Designing a minibinder against a Nocardia NUDIX protein

A tyrosine, set between a leucine and a proline in a loop, is the landmark of this site on the target, a NUDIX domain-containing protein from Nocardia. The 78-residue binder meets the site with its N-terminal loop and two helices. All structures and binding effects here are inferred by computation, not observed.

Target sequence: MSSPETARLIAGLPRKRIGAGVLFVDESDRALLVEPTYKPYWEIPGGVVEDRESPHAAAAREVREELGLTVFPGGLLVVDWVPPGLYPDDGVMFIYDGGILTTDRTDAIVLQTEELRGWSWCDDAEAAERLPAVLARRVAAARTARKVGIPMYLEDGVRISVSGR

Starting binder: MSKDKLATFFNVEDKEDYYEEAKFIVEFLGEEVDNMDDEELDAAERIVDYAAENTDPDEAPELAEAIEEAQEKIEERR

Substituted residues always belong to the binder, and the partners they contact to the target.

Design 1. T8W/F10I/N11L alters the starting binder's loop. Thr8 hydrogen-bonds to target Arg17 and Lys39, Phe10 rests against Tyr41, Pro132, Val134 and Leu135, and Asn11 bonds to the backbone of Pro83 and Leu86. The variant is predicted to perform far worse than the start, which remains the running best. No reliable bound structure emerges, so the damage cannot be traced to one substitution.

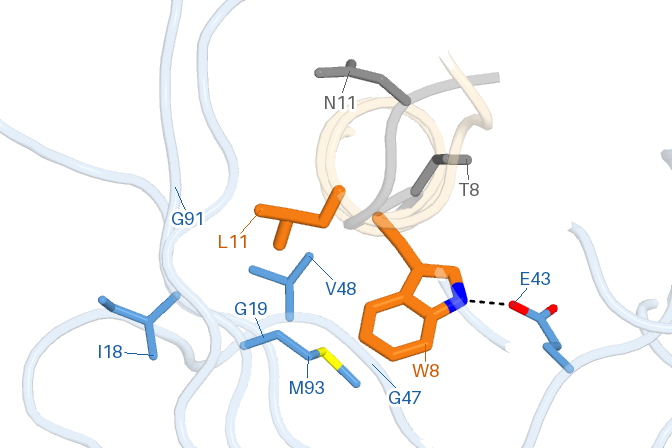
T8W and N11L near target Ile18, Val48 and Met93, with old side chains gray, new ones orange and target residues blue. These views use one predicted model apiece and draw its polar contacts as dashes; the discussion ignores those that don't recur across predictions.

Design 2. K3R/A7L replaces Lys3, which pairs with target Glu50, and Ala7, which only grazes its neighbors. Computed binding deteriorates versus the running best. Leu7 reaches target Val48 and Tyr87, but Arg3 finds no lasting partner and binder Asp4 loses its backbone bond to Tyr38. The added packing probably fails to repay those polar losses.

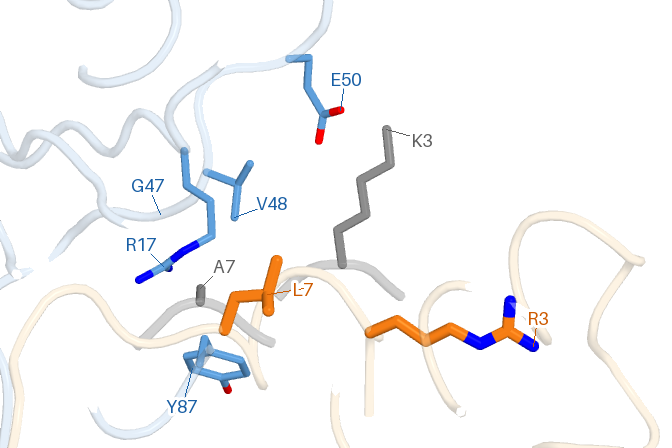
A7L and K3R with target Val48, Glu50 and Tyr87.

Design 3. L6M/I47L changes Leu6, whose backbone bonds to target Tyr87, and Ile47, which leans on Tyr87 and Pro88. The pair compromises predicted affinity. Both new residues keep those contacts, while binder Glu21 loses a hydrogen bond to target Tyr41. The contacts offer no clear explanation.

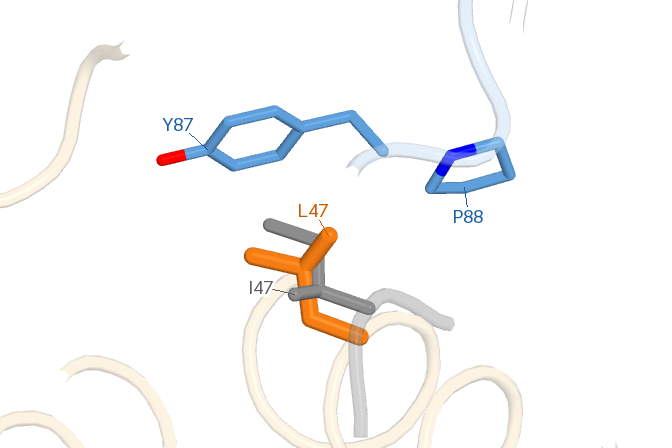
I47L beside target Tyr87 and Pro88.

Design 4. In S2N/F9L/R46Y, the outgoing Ser2 bonds to target Glu115, Arg46 pairs with Asp89, and Phe9 nestles among the strand residues Arg17, Ile18, Gly19, Val48 and Met93. The variant is expected to engage the target far less strongly than the running best does. It cannot be placed with confidence. Leucine may underfill the space the aromatic ring occupies, though removing the salt bridge could matter too.

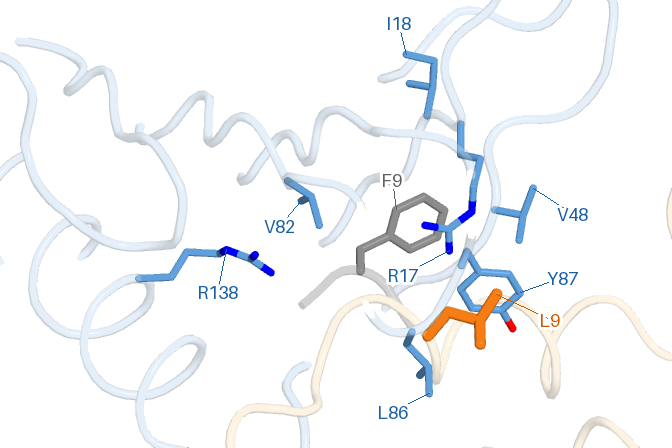
F9L laid onto the earlier design's pose, with target Arg17, Ile18, Val48 and Arg138.

Design 5. A7S/T8L replaces the lightly engaged Ala7 along with Thr8, which touches target Leu86 besides bonding to Arg17 and Lys39. The variant is modelled to perform better than the running best, and takes its place. Ser7 hydrogen-bonds to target Tyr41, while Leu8 keeps the backbone bond to Arg17 and lies against Arg17 and Tyr87. The new hydroxyl, the larger nonpolar surface or both could be responsible.

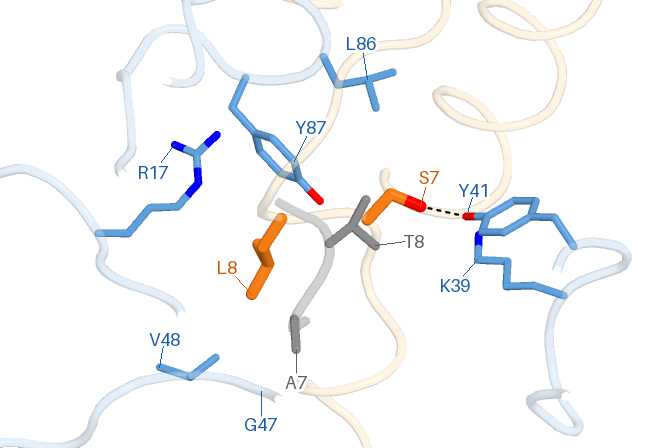
T8L and A7S with target Arg17, Lys39, Tyr41 and Tyr87.

Design 6. S2D/D4K/F10H changes Ser2, now just brushing target Glu115, Asp4, close to the like charges of Glu62 and Glu115, and Phe10, on the patch around Val134. This yields a binder predicted to grip more firmly than the running best, and all three substitutions carry forward. Lys4 forms salt bridges with target Glu62, Glu66 and Glu115, His10 keeps the phenylalanine's partners, and Asp2 hardly engages. Turning repulsion into attraction at position 4 is the likeliest cause, although that change is not tested alone.

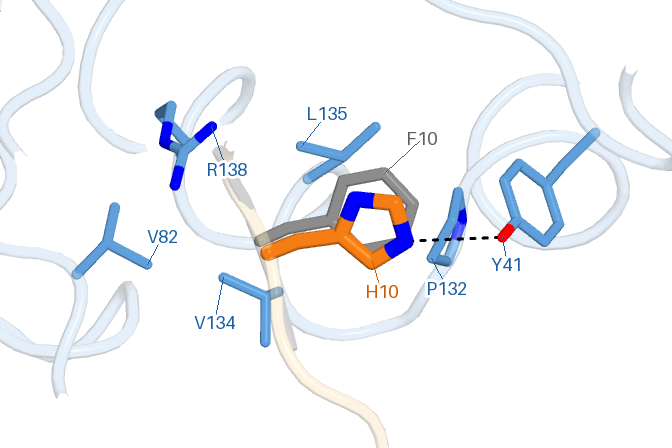
F10H with target Tyr41, Pro132, Val134 and Leu135.

Design 7. F24R/A51Q/N54R alters three helical positions that currently make no stable contact. The variant is predicted to outperform the running best and replaces it. Gln51 bonds to the backbone of target Leu86, Arg24 lies against Lys39 despite their shared charge, and Arg54 skims Gly85. Binder Lys4 also gains a bond to the backbone of target Gly46. These added hydrogen bonds plausibly help.

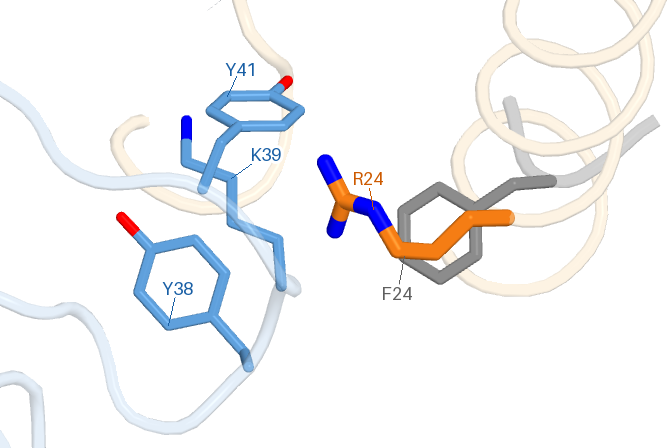
F24R with target Tyr38, Lys39 and Tyr41.

Design 8. N11L/Y50L replaces two side chains that bond to the target's backbone: Asn11 at Pro83 and Leu86, and Tyr50 at Gly85, with its ring covering Gly85 through Pro88. Modelled binding deteriorates sharply versus the running best. Leu11 retains packing with target Gly85, and Leu50 with Tyr87 and Pro88. Neither side chain can hydrogen-bond, which probably leaves this loop's backbone short of partners.

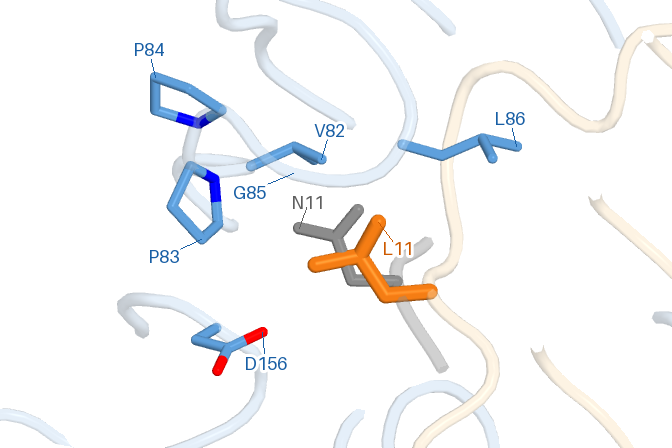
N11L with target Pro83, Gly85 and Leu86.

Design 9. D2S/L8T/F28D reverts Asp2, near target Glu115, and Leu8, against Arg17 and Tyr87, and changes the unengaged Phe28. The combination compromises computed affinity. Thr8 keeps the backbone bond but not the packing, and binder Lys3 loses its hold on target Val48 and Glu50. This fits a preference for leucine at position 8 without proving it.

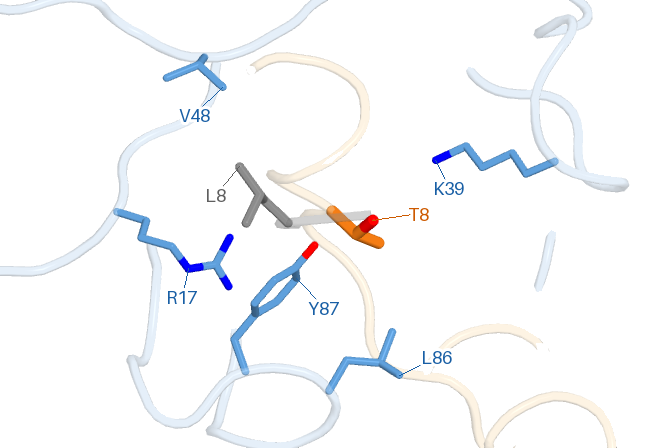
L8T with target Arg17, Lys39 and Tyr87.

Design 10. K3R/N11M replaces Lys3, which contacts target Val48 and Glu50, and Asn11, the partner of Pro83 and Leu86. The variant is predicted to engage the target much less strongly than the running best does. Arg3 keeps the salt bridge, but Met11 shifts to target Pro132, and binder Leu6 and Leu8 lose their backbone bonds. Asparagine may help hold the whole binder loop in register.

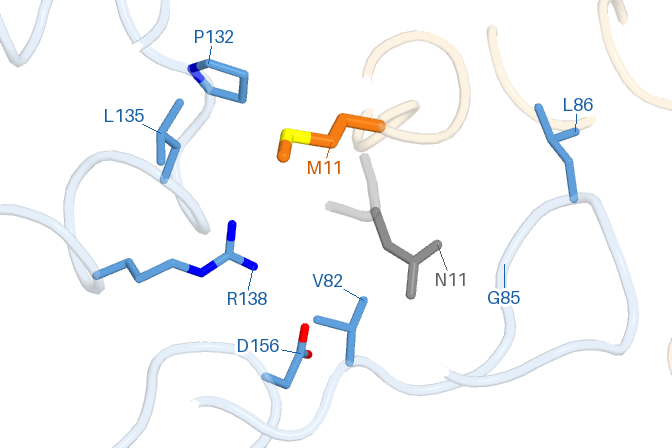
N11M with target Gly85, Leu86 and Pro132.

Design 11. K4R/V12R/I47T changes Lys4, paired with target Glu62 and Glu66, Val12, grazing Leu86, and Ile47, on Tyr87. Its computed performance is far worse than that of the running best. Positions 12 and 47 keep their contacts, whereas Arg4 merely rests on target Tyr38. The charge is conserved but the salt bridges are gone, suggesting that the broad guanidinium group fits the acidic cluster poorly.

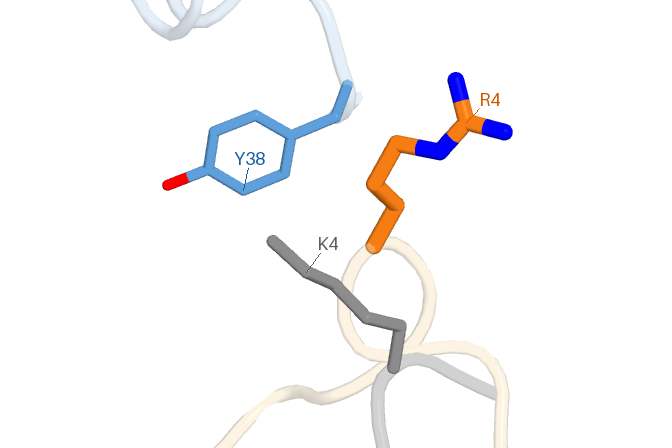
K4R beside target Tyr38, with the old binder laid onto the new pose.

Design 12. K3R/L6Y/N11S revisits Lys3 at target Glu50, Leu6 at Tyr87 and Asn11 at Pro83 and Leu86. The resulting binder is expected to grip far less firmly than the running best. Arg3 and Tyr6 make only glancing contacts, and Ser11 bonds to target Asp156 instead. Serine may be too short to stand in for the amide, though all three positions lose their former interactions.

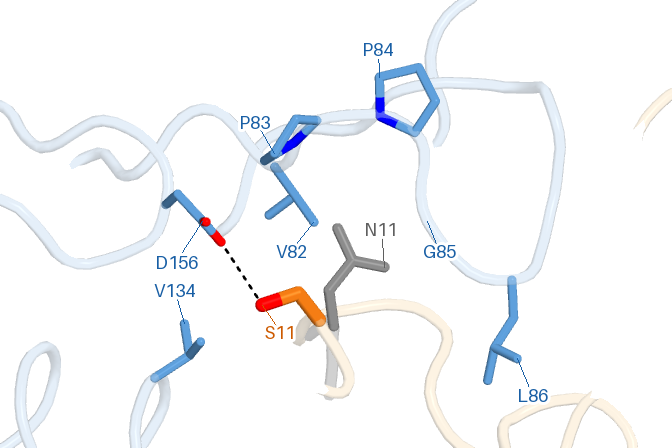
N11S with target Pro83, Leu86 and Asp156.

Design 13. L6V/I25Y/Y50L changes three residues that meet target Tyr87: Leu6 through its backbone, and Ile25 and Tyr50 through packing that also takes in Leu86. The variant is predicted to perform far worse than the running best. With no trustworthy model of the complex, crowding at position 25 and loss of the tyrosine at 50 remain guesses.

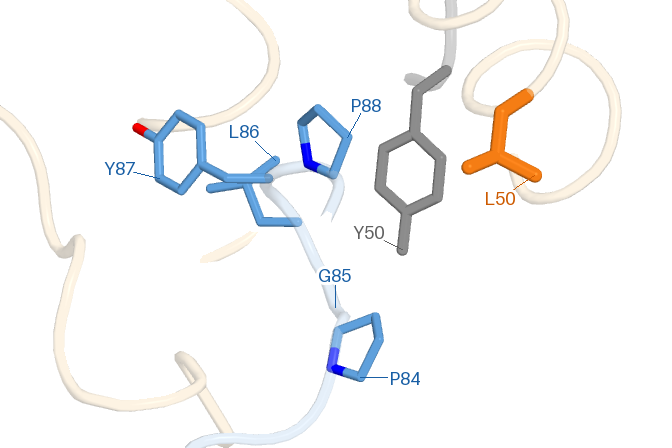
Y50L with target Gly85, Leu86, Tyr87 and Pro88.

Design 14. K3I/E21W/R46N replaces Lys3 and Arg46, salt-bridged to target Glu50 and Asp89 respectively, and Glu21, which touches Leu86. Predicted binding deteriorates greatly versus the running best. Trp21 spreads over target Tyr38, Lys39, Pro40 and Leu86, but both salt bridges vanish, and binder Lys4 trades its bonds to Tyr38 and Gly46 for contacts with Val48 and Glu50. The extra surface apparently cannot offset this disruption.

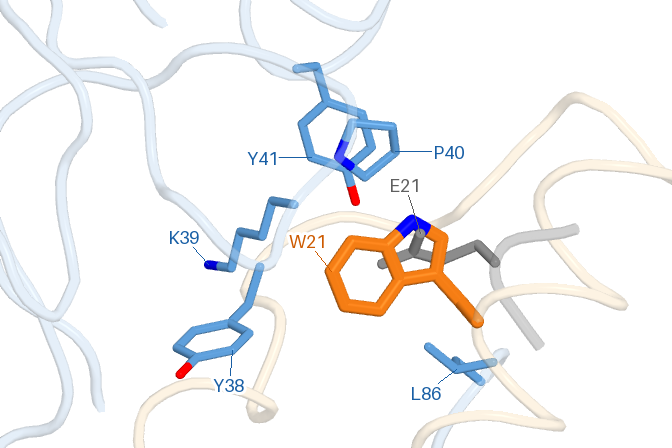
E21W with target Tyr38, Lys39, Pro40 and Leu86.

Design 15. L6Y/E21M/R54L changes Leu6, bonded to target Tyr87, Glu21, against Leu86, and Arg54, skimming Gly85. The set severely compromises modelled affinity. These contacts survive and Met21 adds target Pro40, yet binder Lys3 lets go of Val48 and Glu50, and binder Lys4 loses its bond to Tyr38. The harm may be indirect, through a shift of the binder's N-terminus.

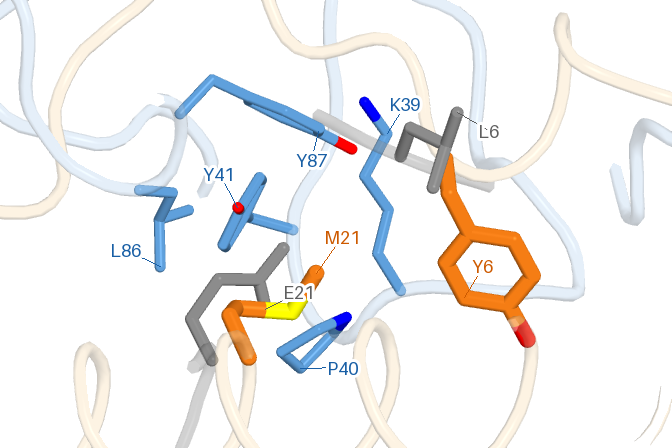
E21M and L6Y with target Pro40, Leu86 and Tyr87.

The overall best is design 7, which carries S2D/D4K/A7S/T8L/F10H/F24R/A51Q/N54R. It is predicted to bind far better than the start, with a confidently modelled interface.

Final binder: MDKKKLSLFHNVEDKEDYYEEAKRIVEFLGEEVDNMDDEELDAAERIVDYQAERTDPDEAPELAEAIEEAQEKIEERR

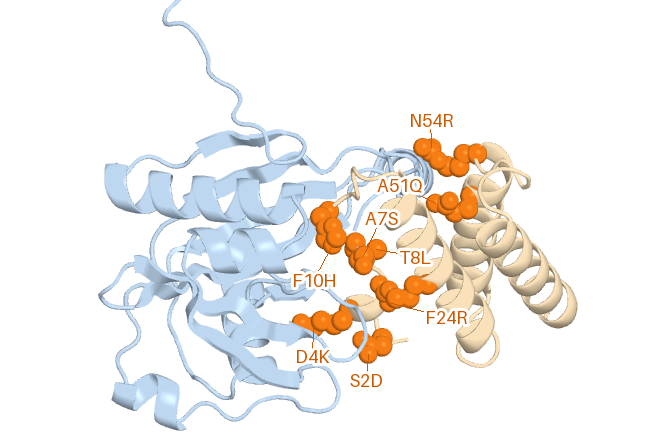
The final complex, with the target pale blue, the binder pale orange and side chains that differ from the start as orange spheres.

The predictions favor a binder loop that answers the target's acidic residues with lysines, at position 4 for Glu62 and Glu66 and at position 3 for Glu50. Further along, they favor a small hydroxyl at 7, leucine at 8, phenylalanine at 9 against the target's strands, a ring at 10 beside Val134, and asparagine at 11 to bond with the target's backbone. From the helices, binder Ile25, Ile47 and Tyr50 supply nonpolar packing around target Tyr87, Tyr50 and Gln51 bond to that loop's backbone, and Arg46 pairs with target Asp89.

Because the substitutions come in groups, each preference is an inference. With that caution, the predictions argue against an acid or arginine at 4, against replacing binder Lys3, Leu6, Phe9, Asn11 or Tyr50, and against adding hydrophobic contact at the expense of salt bridges and backbone hydrogen bonds.